The starting design is a 73-residue minibinder that rests its first and third helices against a DUF192 domain-containing protein from Clostridia. All structures and binding effects described here are computed predictions, not measurements.

Target sequence: MILNLDNNQLLCRHTIQANTFWKRLCGLLPYKSLPPGQGMLIAPCKSVHTFFMRFPIDVIYLDRELRVLALYENVPRGKTLPYHKKAYSVLELPAGTIKATGTQAGHRLQAGAG

Starting binder: MSDETVVLFIYEAIFEFQDAVLSGRMDERKIERFRRDMLRIIEKNAKDPDVKRYLTNVVEEFIEEVYKELEEQ

Modelled complex:
């Protein structure tokens, strides 16, 4: 699960770990939707795209300490998000999660086994 | 060619090359030729610098995976 430590809001209950080349390459492309409470943590990763996606997502760029570097709400298909040199990982979430949790740049997240 | 089409082409090429790797008929010369050809396609056809950077990283990571797989065989 991923928790926002600055406001105690839960970002996702279950996190898919994209920690192999093939998982990072595919990302969410095989998915028809992203269920509520489910996210994907892509690491190492400094940029993502939404080409060929079937649904919009929220995207959070994180440094190695899980501090929020950048956020992109409700990203539609067919977009390339900026490259972030300081990013270590990217968290992909159901669209609307950033707004619902009040997550902001500079906030620190915690990843846990659940 | 749109950047979306370049991304699709690189992805498809990677999946096809991986099939050849799994068949066991792969050597360093073929791997380096594939790497060079993919990087050239990206440089010539991708327009957005972020797409170029993304795809270049994908190709380099893929090549690393291929070499790891060969050493495990």
């Amino acid at each position: 699960m991923i928790l926002n430590l600055d406001n105690n809001q839960l970002l996702c209950r279950h996190t898919i770990q994209a920690n192999t080349f093939w998982k990072r390459l595919c990302g969410l492309l095989p998915y028809k939707s992203l269920p509520p409470g489910q996210g994907m943590l892509i690491a190492p990763c400094k940029s993502v795209h939404t080409f060929f996606m079937r649904f919009p997502i929220d995207v959070i760029y994180l440094d190695r300490e899980l501090r929020v570097l950048a956020l992109y709400e409700n990203v539609p298909r067919g977009k390339t998000l900026p490259y972030h040199k300081k990013a270590y990982s990217v968290l992909e979430l159901p669209a609307g999660t950033i707004k619902a949790t009040g997550t902001q740049a500079g906030h620190r997240l915690q990843a846990g086994a659940g | 060619m749109s950047d979306e089409t370049v991304v699709l082409f690189i992805y498809e090429a990677i999946f096809e090359f991986q099939d050849a790797v799994l068949s066991g008929r792969m050597d360093e010369r073929k791997i380096e030729r594939f790497r060079r050809d993919m990087l050239r396609i990206i440089e010539k056809n991708a327009k957005d610098p972020d797409v170029k950077r993304y795809l270049t990283n994908v190709v380099e990571e893929f090549i690393e995976e291929v070499y790891k797989e060969l050493e495990e065989q």

On binder helix 1, E4, V7 and L8 cover the target's loop patch of F51 and F52. Binder Y11 hydrogen-bonds to target H49 and touches L25, while binder I14, F15 and Q18 gather around target W22. Helix 3 runs from target T80, Y83 and H49 to the helix bearing target F21, where binder E61 also forms a salt bridge with target R24. Each variant is made from the best design so far, called the parent.

## Variant 1

Is the binder predicted to become less sticky toward the target with Y11F+E61Y?

Result: Yes, far less sticky. No reliable binding pose emerges. F11 lacks the hydroxyl that could bond to target H49, and Y61 lacks the charge that paired with target R24. Either loss could be responsible.

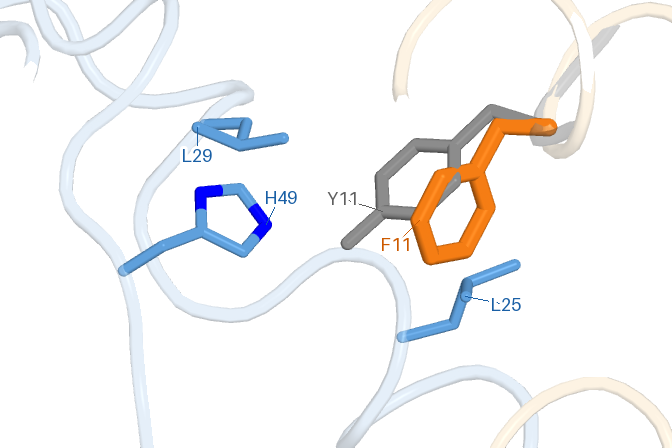
Y11F laid onto the parent's pose near target L25, L29 and H49, with the old side chain gray, the new one orange and target residues blue. These views use one predicted model apiece and draw its polar contacts as dashes; the text follows the consensus of the predictions, so the two can differ.

## Variant 2

True or false: R53Q strengthens predicted binding.

Result: False; predicted binding is essentially unchanged. Glutamine leans on target Y83 as arginine did, suggesting that this helix 3 contact does not need a positive charge. The parent keeps R53.

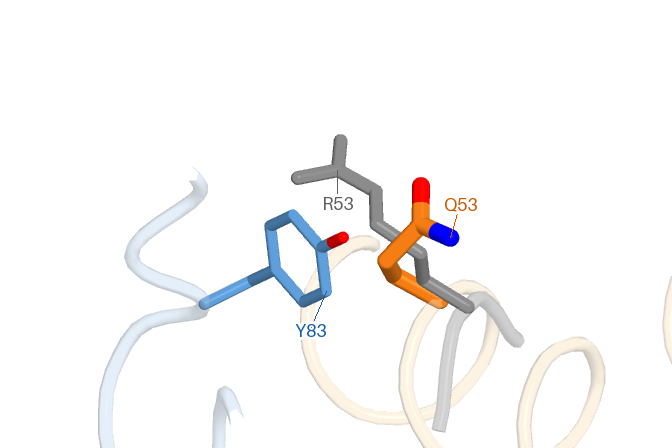
R53Q beside target Y83.

## Variant 3

Should L8G+R25K+D50N be considered a predicted downgrade from the parent?

Result: No, an upgrade, and it becomes the parent. Binder D50 only grazed the target's T80–Y83 loop, whereas neutral N50 settles against T80. G8 gives up most of leucine's contact with target F52, and binder loop position 25 has no lasting contact either way. Binder Y11 also gains a hydrogen bond to the backbone of target L25. Closer seating may explain the gain, but no single mutation can be credited.

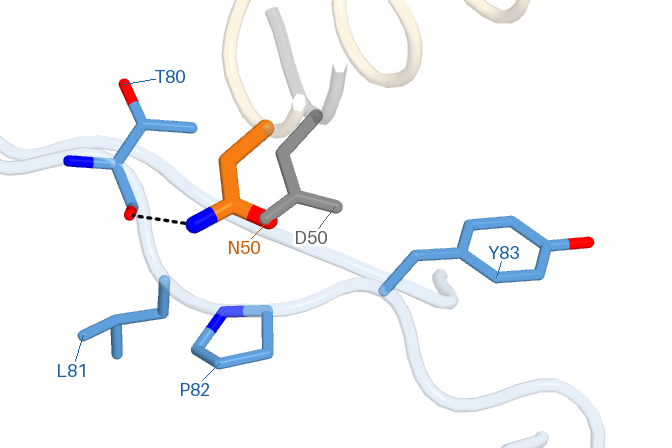
D50N beside target T80, L81, P82 and Y83.

## Variant 4

Does V51H make this a weaker binder in the model?

Result: Yes, predicted binding is weaker. In the parent, binder V51 touches target F51 and T80. Histidine keeps the former contact and hydrogen-bonds to T80, while binder D3, N50 and Y54 pick up target F51, P82 and S47, respectively. These gains do not explain the decline; perhaps the larger ring fits awkwardly.

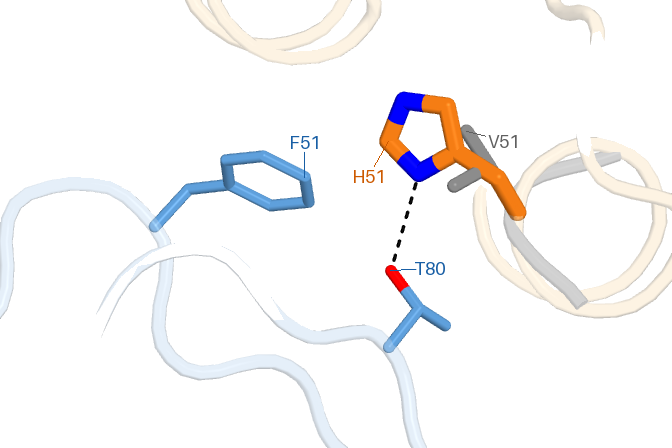
V51H with target F51 and T80.

## Variant 5

Is E4Q+I14M+E61D predicted to be favourable or unfavourable for binding?

Result: Strongly unfavourable. Binder Q4 retains target F51 and F52, and the shorter D61 still touches target F21. The clearest change is at binder position 14, where flexible methionine leaves target W22 for F21 and L25. Uncovering W22 may be costly, though the other mutations could contribute.

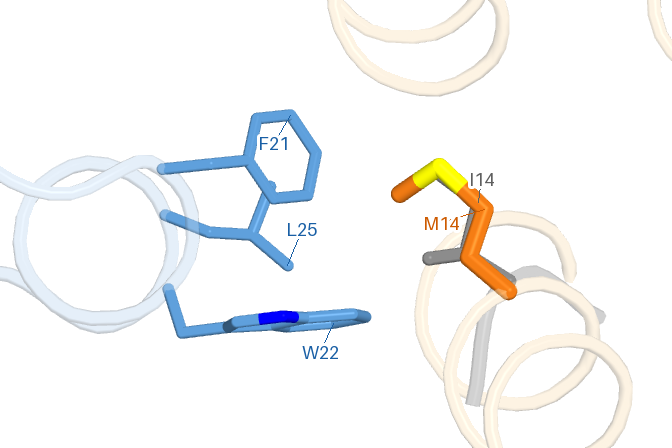
I14M among target F21, W22 and L25.

## Variant 6

With V51T, does the modelled binder become less sticky?

Result: No, it is predicted to be stickier, and T51 is carried forward. Threonine trades valine's packing against target F51 and T80 for a hydrogen bond to T80. Histidine also bonded to T80 yet fared worse, so the benefit probably comes from adding a polar group while keeping valine's compact shape.

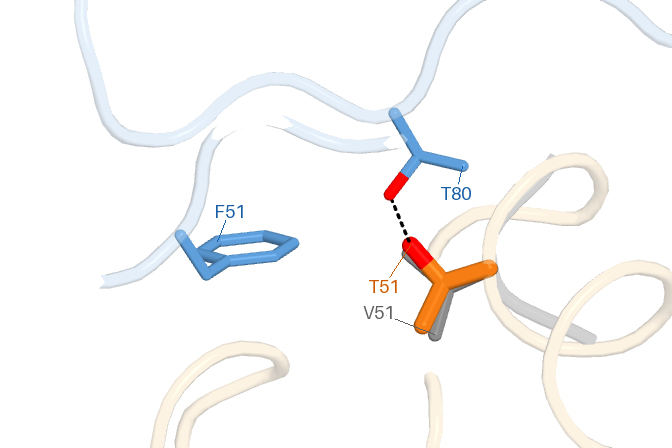
V51T with target F51 and T80.

## Variant 7

True or false: V7I+E61R+F62K improves computed binding.

Result: False; predicted binding gets far weaker, with no dependable pose. In the parent, binder V7 meets target F51 and F52, E61 touches target F21 and pairs with R24, and F62 lies against target F21 and W22. Arginine could repel R24, lysine puts a charge against aromatic rings, and isoleucine adds bulk. Their effects cannot be separated.

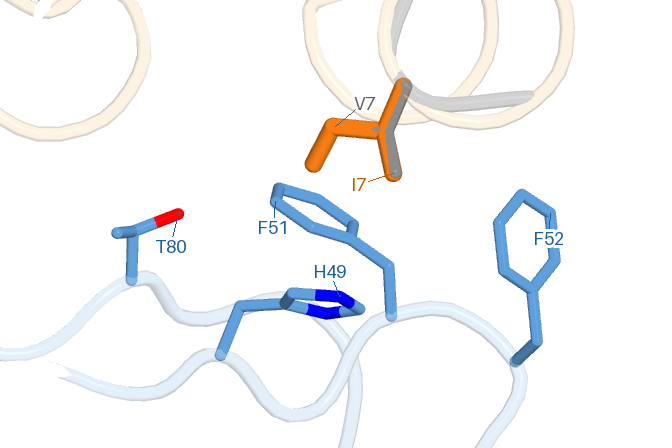
V7I laid onto the parent's pose near target H49, F51, F52 and T80.

## Variant 8

Does R53A count as a predicted downgrade?

Result: Yes, a downgrade. Alanine still touches target Y83, but with only a methyl group. Since glutamine was tolerated, the loss probably reflects less side-chain surface against the ring rather than the missing charge.

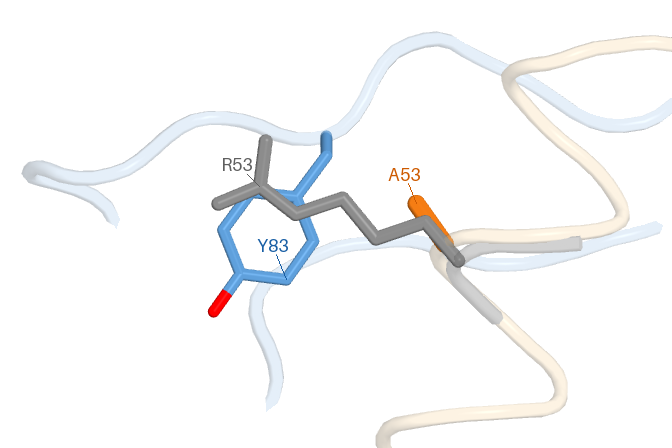
R53A beside target Y83.

## Variant 9

Is V58T+E65H expected to make this a weaker binder?

Result: No, a stronger one by prediction, and both mutations enter the parent. Binder E65 touched only target F21, whereas H65 lies against F21 and W22 and hydrogen-bonds to W22. Meanwhile, binder T58 loosens valine's contact with target F21 and L25. A ring that can both pack and hydrogen-bond is a plausible source of the gain, but H65 is not tested alone.

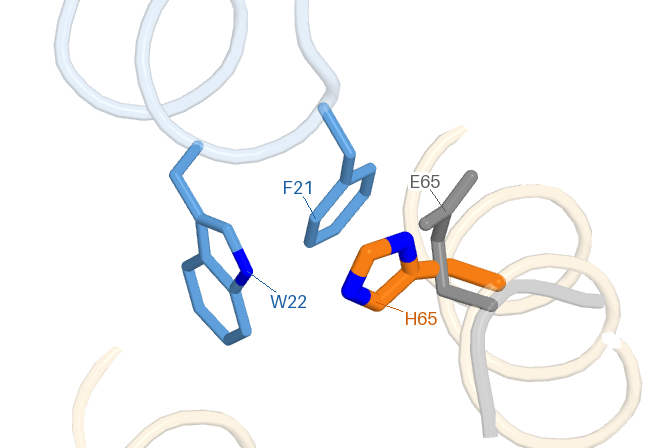
E65H with target F21 and W22.

## Variant 10

Is Q18G favourable or unfavourable for modelled binding?

Result: Very unfavourable; the prediction finds no convincing pose. Binder Q18 rested against target W22, and glycine removes that side chain entirely. Glycine also tends to destabilize helices, so the cost may come from lost contact, a looser helix 1, or both.

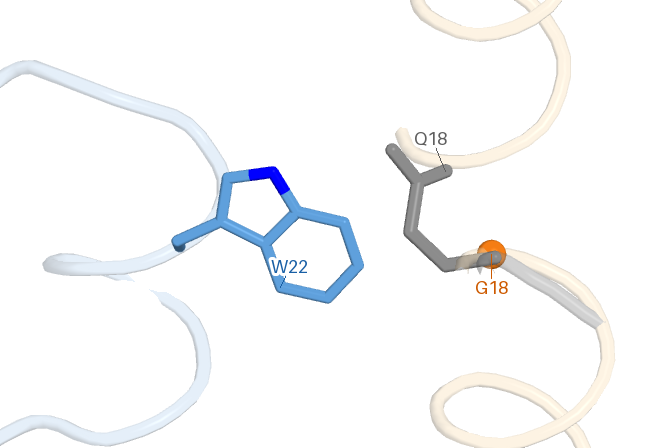
Q18G laid onto the parent's pose beside target W22.

## Variant 11

Does V7A+Y11R+T51A leave the binder less sticky in the prediction?

Result: Yes, much less sticky. Binder Y11 touched target L25 and hydrogen-bonded to its backbone and to H49; R11 merely brushes target L29. Binder A51 still touches target T80, but both it and N50 lose their hydrogen bonds to that residue. Binder A7 keeps target F51 and F52, and E4 gains a bond to the F52 backbone. The lost polar anchors probably outweigh that addition.

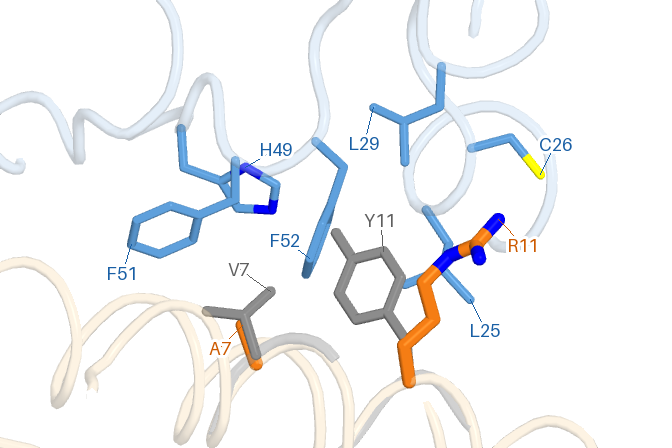
Y11R and V7A with target L25, C26, L29, H49, F51 and F52.

## Variant 12

True or false: F15M+R53Y strengthens predicted binding.

Result: False; predicted binding gets much weaker. Binder F15 covered target W22 and L25, while methionine only skims W22. Y53 keeps the contact with target Y83, and binder I14 and T58 gain contact with target F21. Losing the broad ring at position 15 is a likely cause, though Y53 may share responsibility.

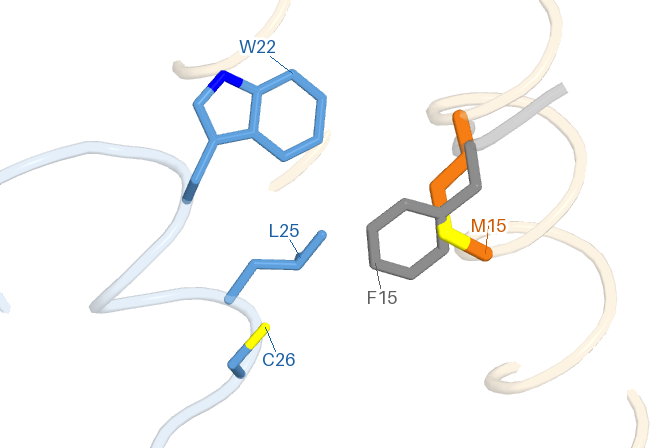
F15M near target W22, L25 and C26.

## Variant 13

Should I14F+F15L+F62M be considered a computed downgrade?

Result: Yes, a downgrade. Binder F14 adds target F21 to its W22 contact, L15 keeps W22 but loses L25, and M62 keeps F21 while exchanging W22 for L25. Binder Y11 also loses its bond to the target L25 backbone, and E61 leaves target F21. All three replacements are hydrophobic, suggesting that this patch needs particular shapes as well as nonpolar surface.

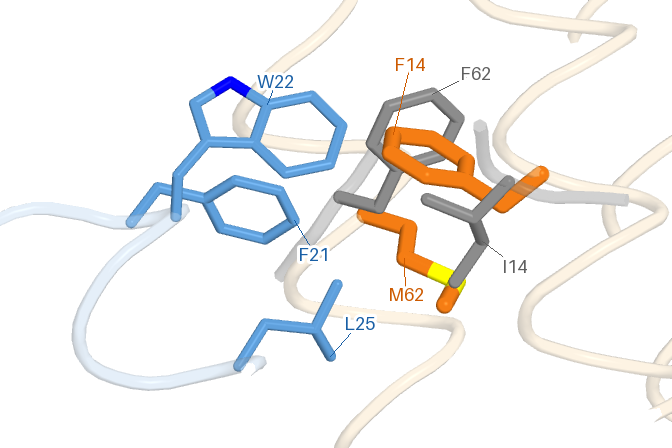
I14F and F62M among target F21, W22 and L25.

## Variant 14

Does R53Q+E64D weaken the binder's predicted hold?

Result: No, predicted binding is about the same, and the parent stays. Glutamine again preserves the contact with target Y83. Binder position 64 on helix 3 has no persistent target contact with either acid, which may be why shortening it is tolerated.

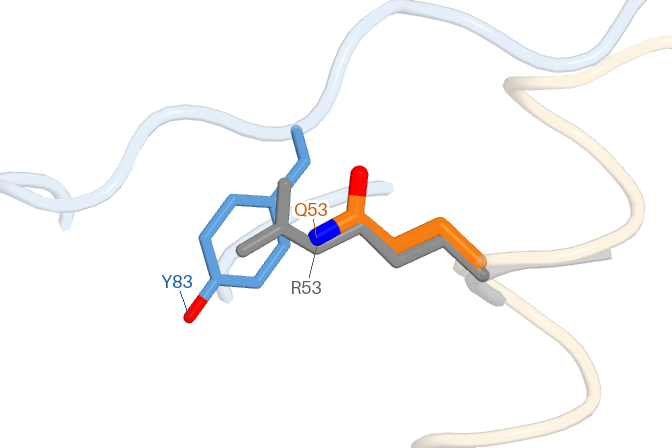
R53Q next to target Y83.

## Variant 15

Is Y54H+F62G expected to be favourable or unfavourable for binding?

Result: Highly unfavourable. Binder Y54 nestled against target S47, V48, H49 and T80. Histidine keeps the last three contacts and hydrogen-bonds to the side chain and backbone of S47. G62, however, loses target W22 and scarcely reaches F21, although binder I14 gains contact with F21. Removing the F62 ring seems the likelier cause, but neither mutation is isolated.

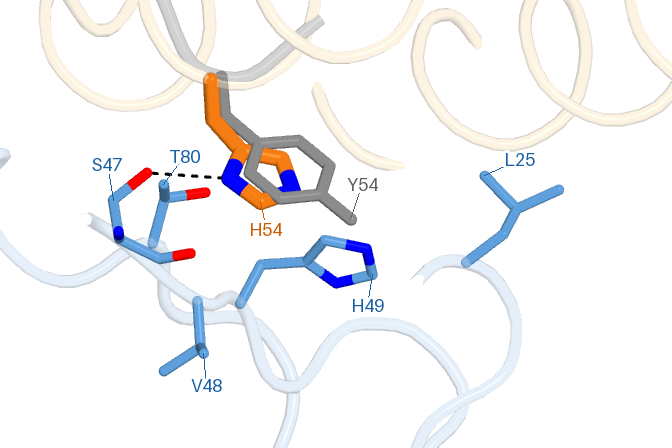
Y54H with target L25, S47, V48, H49 and T80.

## Variant 16

With R53Q alone on the current parent, is the binder predicted to be less sticky?

Result: No, about equally sticky. Glutamine once more takes arginine's place against target Y83, so the tolerance holds despite the mutations adopted since variant 2. The parent retains R53.

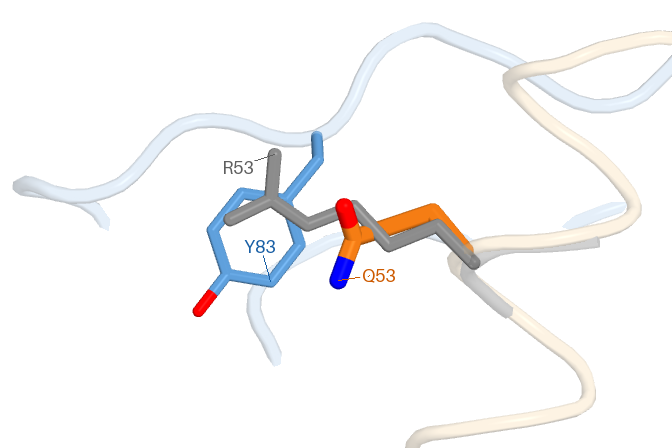
R53Q with target Y83.

## Variant 17

True or false: E4L+N50L strengthens modelled binding.

Result: False; predicted binding falls sharply. Binder L4 touches target F51 and F52 just as glutamate did. Binder N50 contacted target T80 and L81 and hydrogen-bonded to the T80 backbone; leucine touches T80 and P82 but cannot make that bond with its side chain. The missing bond may explain the drop, though E4L could also matter.

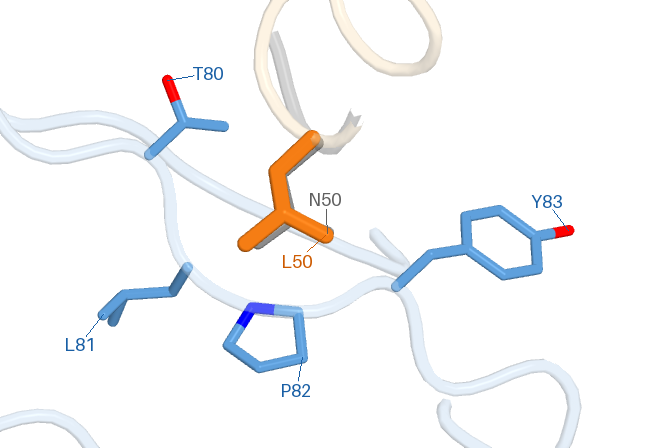
N50L beside target T80, L81, P82 and Y83.

## The best design

The best design is variant 9, carrying L8G+R25K+D50N+V51T+V58T+E65H. It is predicted to bind far better than the start, with a confidently modelled interface.

Final binder: MSDETVVGFIYEAIFEFQDAVLSGKMDERKIERFRRDMLRIIEKNAKDPNTKRYLTNTVEEFIEHVYKELEEQ

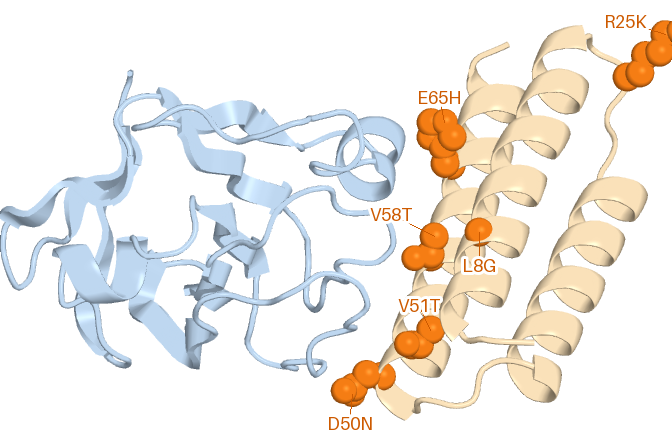
The whole final complex, with the target pale blue, the binder pale orange and side chains that differ from the start as orange spheres.

## What this target wants

The predictions favor close coverage of target F21, W22 and L25: branched I14, aromatic F15 and F62, and Q18 on the binder, with H65 adding a ring and a hydrogen bond. Binder Y11 links target H49 to the L25 backbone, and acidic E61 sits by target F21 and R24. Binder E4 and V7 cover target F51 and F52, while Y54 lies against target S47–H49 and T80.

At target T80, the predictions favor compact hydrogen-bonding side chains, namely binder N50 and T51. Against target Y83, binder position 53 does equally well with arginine or glutamine.

The changes to avoid on their own evidence are glycine at binder position 18, histidine at 51 and alanine at 53. Replacing the aromatic residues at 11, 15 or 62, changing E61, or putting leucine at 50 also accompanies weaker predicted binding, though only in combined variants. Added contacts alone do not ensure a predicted gain: the better designs keep the aromatic core and place polar groups where the target can answer them.